The target was a DUF4326 domain-containing protein from Streptomyces, with this sequence: MSQTRIQRKRTPGWRLADATTNPLGAVIVSRPSRFGNPFTIKDAIEAEWSDPHSACAEMYGEWLRVGTEGGWFNETYRIGKQAFDRRRVLADLHLLRGKDLACTCPLDKPCHADVLLKLANQPEGVA

The starting nanobody, numbered sequentially along its chain, was: QVQLQESGGGLVQAGGSLRLSCAASGNTLSRLPAGWYRQAPGKEREFVAGIFLDGTNYADSVKGRFTISRDNAKNTVYLQMNSLKPEDTAVYYCAAYDIMKRLSYWGQGTQVTVSS

The predicted pose of the binder on its target:
């Protein structure tokens, strides 16, 4: 059984439980989940990135990898009243292991869920 | 390629203030984590302050005295340095981190000298 990315849809009647065949289930990782990406498509477009979806996924991955080392990133970023905390994500990665991950991004576009799939399913003992 | 140019350094008496500017060309600073580093003679380069999105960071030695900010319209990052001390004497470098290439870009540096 392989965990995979699924697209969360906004259509009436859509349910997470219907979108997955994974016996371990699925988790929504889009905002407002604590696993949401604080680096938004809107921000990437305003900063004039040519591939906003890739930029947001790479920012998310690099944020989790580097953290505050060297002063480049903060531990926490905010969207409205919601804070997204790097330490909380890393501490809770175990909750995602083996499960399908749902986000609203089209499946043919890069997404921070791809980063989470990789990180949550690393072999035990890999840093 | 990103080119960074610092300005605003100089000689100032202890307790005084300076404002450093870092103008970028070749890329937009709002796309990149950016910051200020300094190097005193005989010492290693050290982090001073950083900015990315809504987040700022400061070295403990400058908290409460230095403020980093940016003006996206001017593609410029600033460092407001207040309550300067002789130990703040250093060459100050502007830097930016290209997340996609995992490479850092550095300016040429601007000298700040704080006399007692």
């Amino acid at each position: 059984m392989s965990q995979t990315r699924i697209q969360r849809k906004r259509t009436p009647g859509w349910r997470l439980a219907d979108a997955t065949t994974n016996p371990l289930g699925a988790v929504i990782v889009s905002r407002p989940s604590r696993f949401g990406n604080p680096f938004t498509i809107k921000d990437a477009i305003e900063a004039e990135w040519s591939d906003p979806h890739s930029a947001c996924a790479e920012m998310y991955g690099e944020w989790l990898r580097v953290g505050t080392e060297g002063g480049w990133f903060n531990e926490t970023y905010r969207i409205g009243k919601q804070a997204f905390d790097r330490r909380r994500v890393l501490a809770d990665l175990h909750l995602l292991r083996g499960k399908d991950l749902a986000c609203t991004c089209p499946l043919d576009k890069p997404c921070h869920a791809d980063v989470l799939l990789k990180l949550a399913n690393q072999p035990e003992g890999v840093a | 390629q990103v080119q960074l140019q610092e300005s605003g350094g100089g000689l100032v008496q202890a307790g005084g203030s300076l404002r450093l500017s870092c103008a970028a060309s070749g890329n937009t600073l709002s796309r990149l984590p950016a910051g200020w580093y300094r190097q005193a003679p005989g010492k290693e380069r050290e982090f001073v302050a950083g900015i990315f999105l809504d987040g700022t960071n400061y070295a403990d030695s400058v908290k409460g005295r230095f403020t980093i900010s940016r003006d996206n319209a001017k593609n410029t990052v600033y460092l407001q340095m207040n309550s300067l001390k002789p130990e703040d004497t250093a060459v100050y470098y502007c830097a930016a981190y290209d997340i996609m290439k995992r490479l850092s870009y550095w300016g040429q540096g601007t000298q700040v000298t704080v006399s007692s």

All structures and outcomes described here were predicted by computation, and none was measured.

The first candidate carried F52→N and L53→F in the nanobody's CDR2. Both original residues lay against the target's F39 and Y77, and F52 also reached its F73. The candidate underperformed in silico, with no reliable pose. Replacing a ring with a small polar amide may have left that aromatic patch poorly covered, though the extra bulk at 53 could also have mattered. The starting design remained the template.

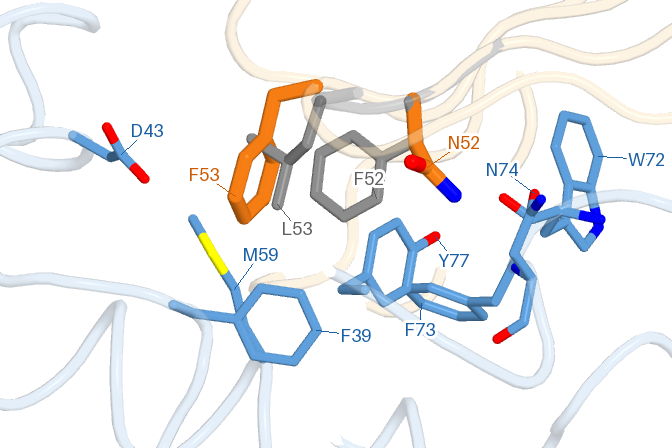
F52→N and L53→F, overlaid on the earlier pose near target F39, F73 and Y77, with old side chains gray, new ones orange and target residues blue. Only one of the repeated predictions is pictured each time, with dashes for its possible hydrogen bonds; the description keeps to bonds found in a majority of the models.

The next candidate paired F52→W, at the same aromatic patch, with G55→P, where the CDR2 glycine grazed the target's N74 and Y77. It was a poorer predicted binder and was dropped. Its placement was uncertain; the larger ring may have crowded the patch, or proline may have strained the loop.

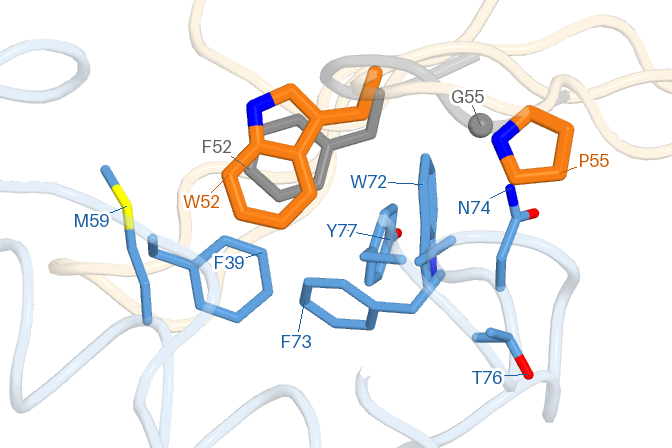
F52→W and G55→P near target F39, F73, N74 and Y77.

R31→H, N57→Y and Y97→R then changed all three CDRs. R31 had rested on the target's A47, N57 had hydrogen-bonded to its N74 and F73 backbone, and Y97 had hydrogen-bonded to its E62 while packing against W72. The combination was computed to be strongly unfavorable and was discarded. With no dependable pose, the loss could not be traced to any one mutation.

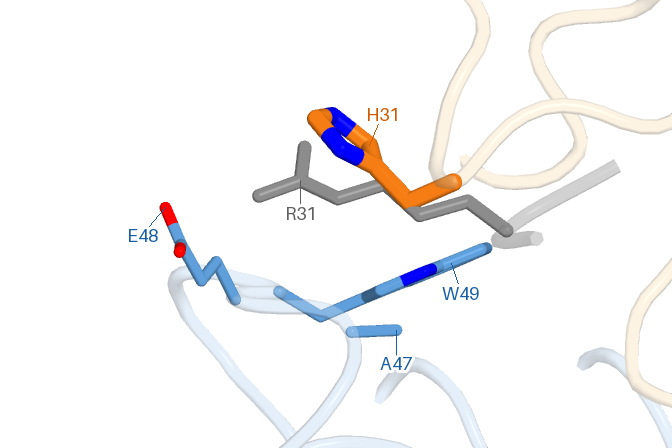
R31→H beside target A47, E48 and W49.

A34→V enlarged a CDR1 residue that only brushed the target's W72. Predicted binding was essentially unchanged, so the template stayed. The valine made no lasting contact with the target, which suggested that this position contributed little directly.

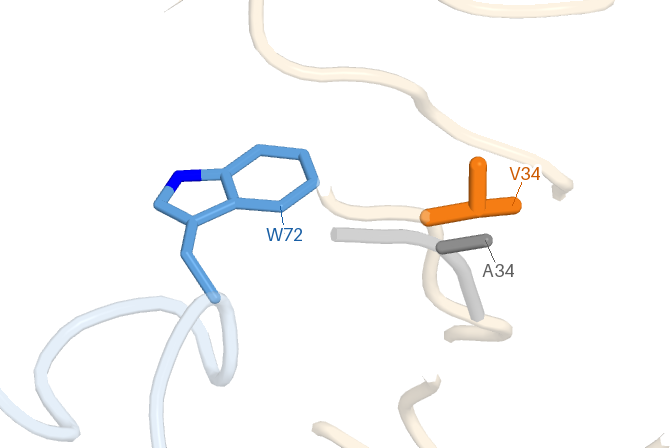
A34→V near target W72.

Another candidate combined R31→K, T56→A and A96→Y. Beyond R31's contact with the target's A47, T56 in CDR2 had bonded through its backbone to target N74, and A96 in CDR3 had skimmed target W72. These mutations were expected to reduce affinity and were not kept. K31 gained a salt bridge to target D43, A56 retained the backbone bond, and Y96 still hardly met W72. The nanobody's Y97, however, lost its hydrogen bond to target E62, which may have outweighed the new charge pair.

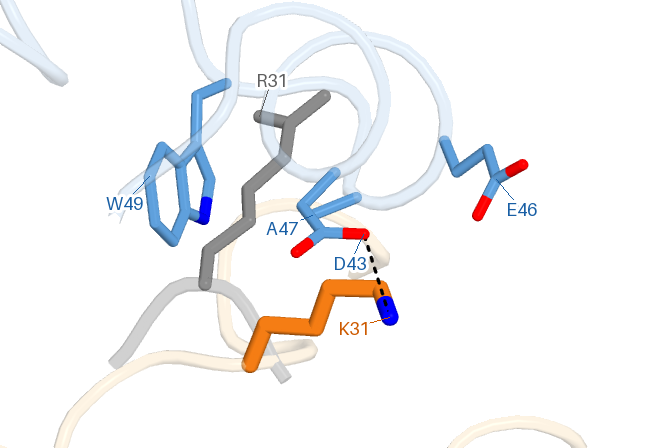
R31→K near target D43 and A47, with the old binder overlaid on the new pose.

T28→N and S30→R altered two CDR1 residues at the fringe of the interface: both lightly touched the target's A47, and T28 also its E48. This candidate outperformed the template in silico by a wide margin and replaced it. N28 hydrogen-bonded to the A47 backbone, while R30 formed a salt bridge with target E46 and bonded to its backbone. In CDR3, Y97 gained a hydrogen bond to target R65. The pair plausibly helped seat CDR1 against this acidic helix end, though neither mutation could be credited alone.

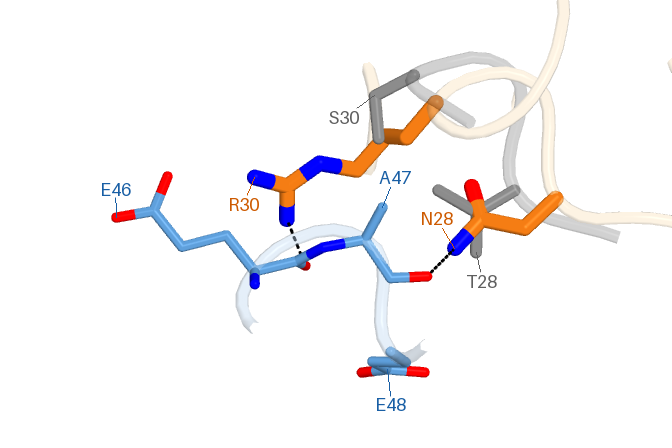
T28→N and S30→R beside target E46, A47 and E48.

On that template, G55→S added a small side chain where glycine had scarcely reached the target's N74 and Y77. The result was a better predicted binder, and it became the template. S55 packed against Y77, while the nanobody's L53 picked up target D43 and its W106 picked up target W72. Serine probably filled a small gap without restricting the backbone as proline would.

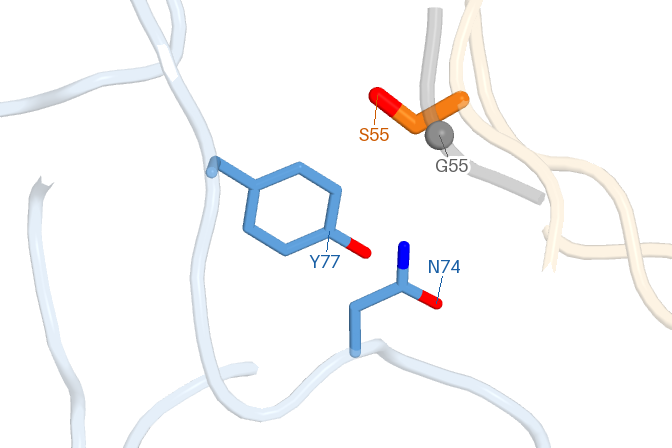
G55→S beside target N74 and Y77.

R31→M was tried with I99→L. By now R31 hydrogen-bonded to the backbone of the target's A47 and E48 and lay against its W49, while I99 in CDR3 nestled among target E58, M59, E62 and F73. The candidate underperformed badly in silico, yielded no trustworthy pose and was set aside. Methionine could not donate arginine's side-chain hydrogen bonds, and leucine branches differently from isoleucine; either might have been responsible.

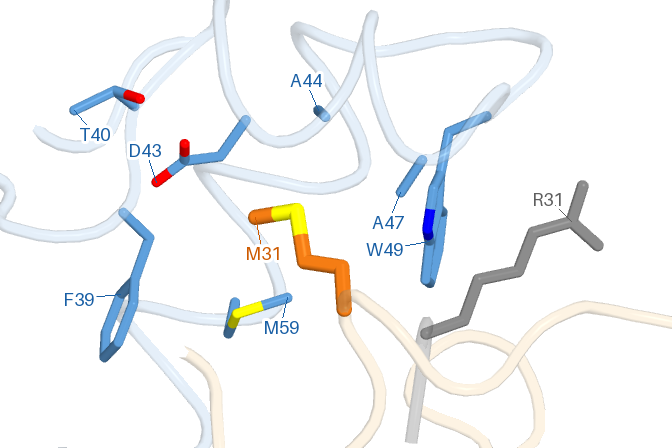
R31→M near target D43, A47 and W49.

R31→Q, L32→Y and A34→V came together in CDR1. Of the original residues, only R31 steadily engaged the target, at A47, E48 and W49. The set was expected to enhance affinity, and all three mutations entered the template. Q31 preserved the backbone hydrogen bonds and the packing, showing that these needed no positive charge, and the nanobody's N28 gained a bond to target E48. Y32 and V34 made no steady target contact, so any contribution from them was presumably through loop shape.

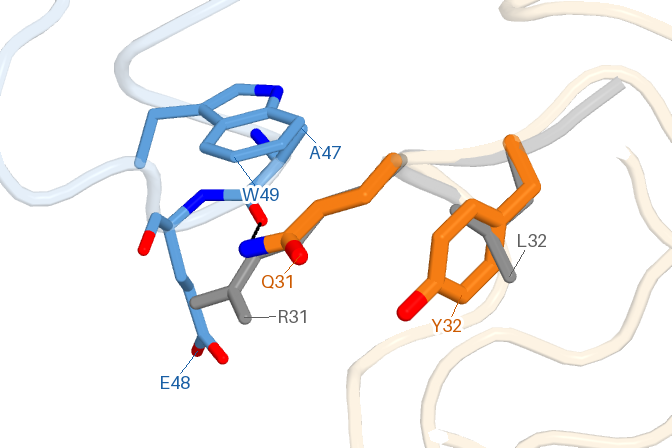
R31→Q and L32→Y near target A47, E48 and W49.

R102→P replaced a CDR3 arginine that formed a salt bridge with the target's E62 but also sat close to its positively charged R65. The mutation was computed to be roughly neutral and was not adopted. Proline barely reached either residue, so losing the attraction may have been offset by relieving the repulsion.

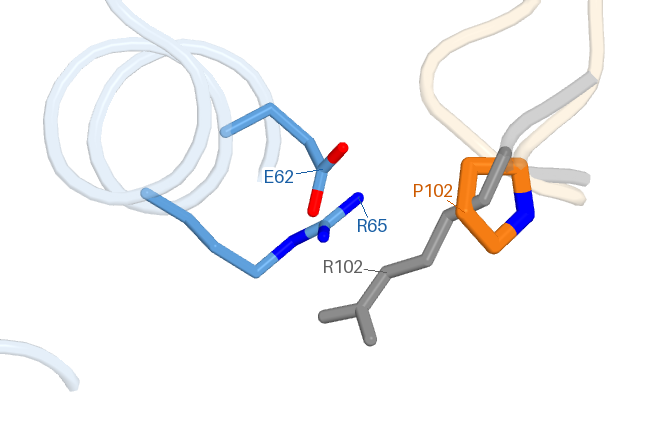
R102→P near target E62 and R65.

Y97→Q changed the CDR3 tyrosine that hydrogen-bonded to the target's E62 and R65 and packed against its V66, W72 and F73. This was a much poorer predicted binder, and tyrosine stayed. Glutamine retained only the W72 contact, and in CDR1 both N28 and Q31 lost their bonds to target E48. The site apparently needed a ring to cover the hydrophobic surface and a hydroxyl to reach the charged helix residues.

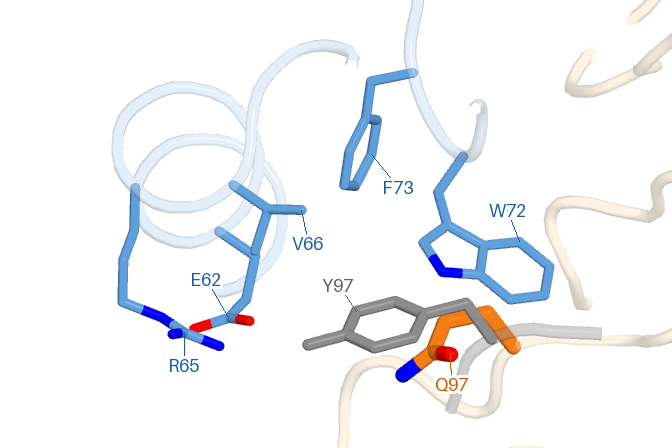
Y97→Q among target E62, R65, V66, W72 and F73.

Y97→W, at that same site, was combined with P33→I, whose CDR1 proline sat against the target's W72 and F73. The pair was expected to reduce affinity sharply and was rejected. No convincing pose emerged. Tryptophan is bulkier than tyrosine and lacks its hydroxyl, but losing proline's compact, rigid ring could equally have disturbed the fit.

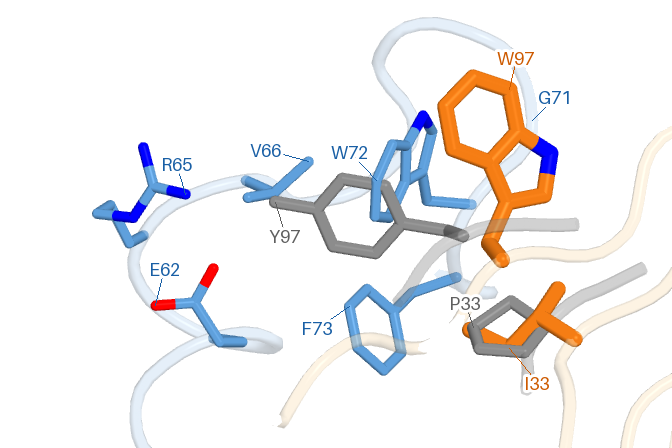
P33→I and Y97→W around target E62, W72 and F73.

N28→T restored the starting residue in place of an asparagine that hydrogen-bonded to the target's E48. It performed about as well as the template in silico, and N28 was retained. Threonine only grazed target A47 and E48, while the nanobody's R30 added packing on target E46. The asparagine's bond therefore seemed dispensable in this setting.

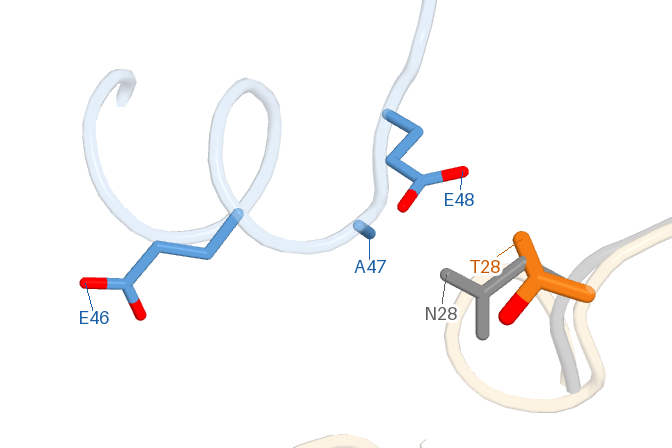
N28→T beside target E46, A47 and E48.

Q31→N and V34→A shortened two CDR1 side chains. Q31 had bonded to the backbone of the target's A47 and E48 and packed on its A47 and W49; V34 had no stable target contact. The change was computed to be highly unfavorable and was not carried forward. N31 touched only W49, and the nanobody's R30 lost its salt bridge to target E46. Asparagine was probably too short to reach the backbone, particularly as the alanine–valine exchange alone had earlier made little difference, although that was on a different template.

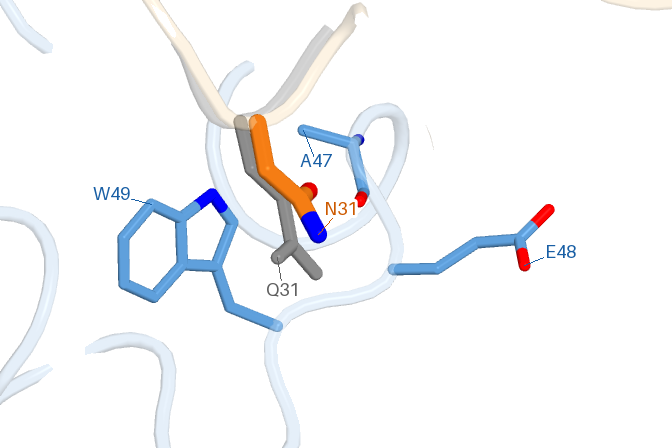
Q31→N beside target A47, E48 and W49.

Q31→Y put a ring in place of that same backbone-bonding glutamine. The candidate fell far short of the template in silico, so Q31 remained. Tyrosine packed against the target's D43, E46, A47 and W49 and hydrogen-bonded to E46, but the bonds to the A47 and E48 backbone disappeared, as did the bond from the nanobody's N28 to E48. Broader contact apparently could not replace well-placed backbone hydrogen bonds.

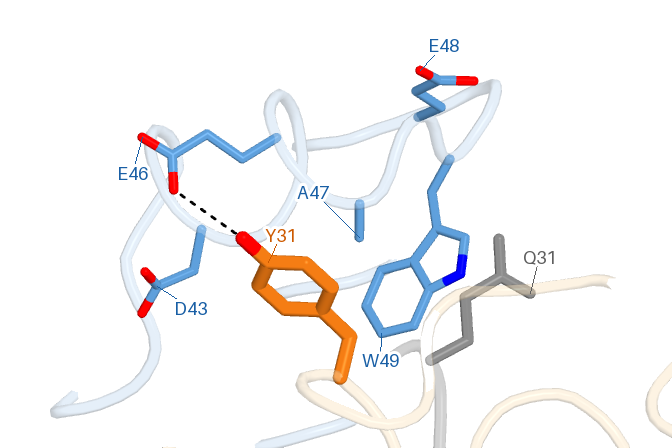
Q31→Y among target D43, E46, A47, E48 and W49.

N28→I and R30→S replaced the CDR1 residues that made a hydrogen bond to the target's E48 and a salt bridge to its E46, respectively. Expected affinity hardly moved, and the template was kept. I28 packed on E48, and S30 hydrogen-bonded to the target's A47 backbone, while the nanobody's Q31 let go of A47 but still held the E48 backbone. These substitute contacts may have compensated. The salt bridge was evidently not essential here, despite having arrived with a large predicted gain.

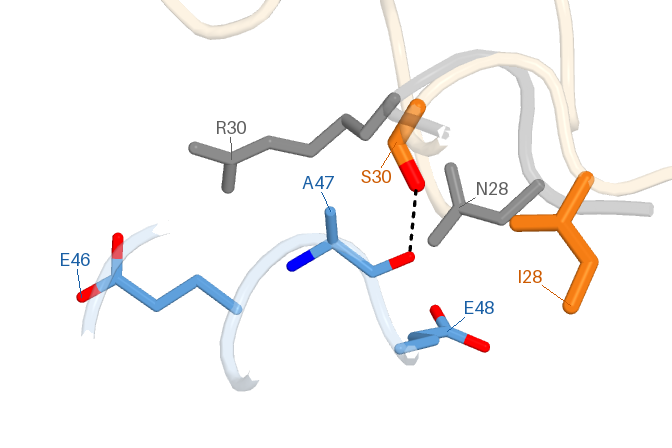
N28→I and R30→S beside target E46, A47 and E48.

R30→T was paired with Y97→M. R30 had engaged the target's E46 and A47, and Y97 had spanned its E62, R65, V66, W72 and F73. The candidate was a far poorer predicted binder and was not kept. T30 held only A47, while M97 packed on W72 and F73 but lost V66 and the hydrogen bonds. Since position 30 had tolerated serine and Y97→Q alone had been costly, the missing tyrosine was the likelier cause.

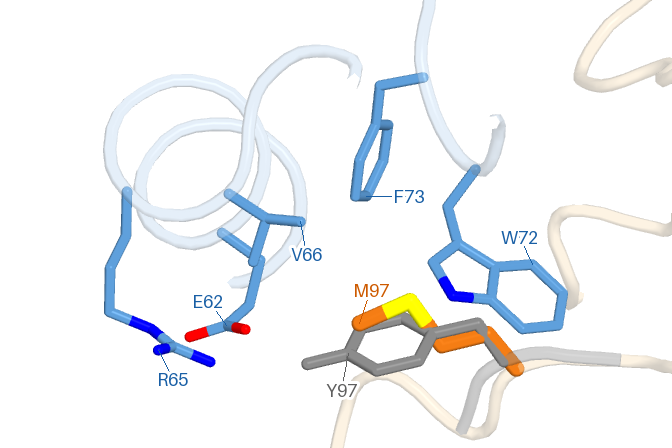
Y97→M among target E62, R65, V66, W72 and F73.

S104→D introduced a negative charge at a CDR3 position lying against the target's W72. It was computed to be neither clearly favorable nor unfavorable, and serine stayed. Aspartate maintained the contact, although the nanobody's W106 lost its own with W72, suggesting some tolerance at this edge of the site.

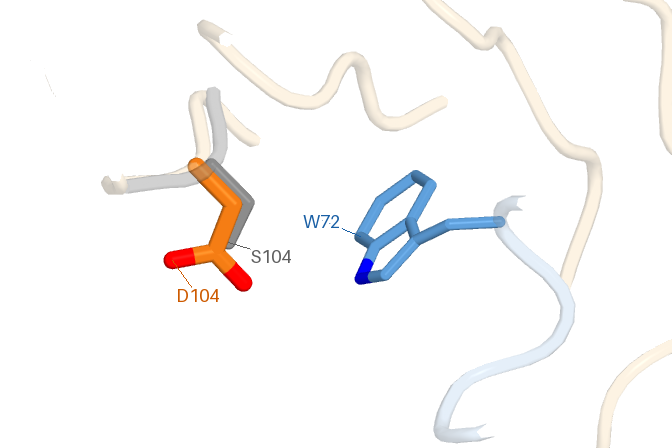
S104→D beside target W72.

The best design overall carried T28→N, S30→R, R31→Q, L32→Y, A34→V and G55→S. It was a far better predicted binder than the starting nanobody, with a confidently modelled interface.

Its sequence was: QVQLQESGGGLVQAGGSLRLSCAASGNNLRQYPVGWYRQAPGKEREFVAGIFLDSTNYADSVKGRFTISRDNAKNTVYLQMNSLKPEDTAVYYCAAYDIMKRLSYWGQGTQVTVSS

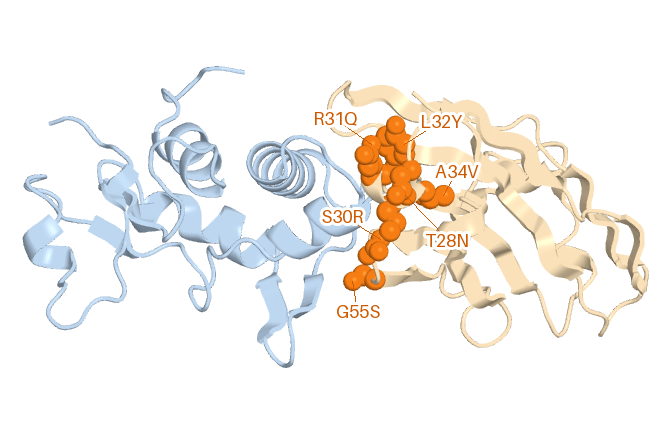
The final complex, with the target pale blue, the nanobody pale orange and side chains that differ from the start as orange spheres.

Taken together, the predictions favored close packing around the target's W72 and F73, supplied by the nanobody's P33, Y37, F52, A95 and Y97, with I99 and M100 covering the neighboring helix around target E58. Tyrosine at 97 was the clearest preference, combining an aromatic ring with hydrogen bonds to target E62 and R65. At 31, they favored a long, slender hydrogen-bond donor, such as glutamine or arginine, able to reach the target's A47 and E48 backbone. At 55, they favored a small serine against target Y77.

Positions 28, 30, 102 and 104 were more forgiving, and no individual salt bridge appeared indispensable. The predictions argued against replacing Y97, or putting a short amide or a bulky ring at 31, even where new contacts resulted. They also favored leaving P33, F52, L53, N57 and I99 alone, though more tentatively, because those residues were only ever changed alongside others.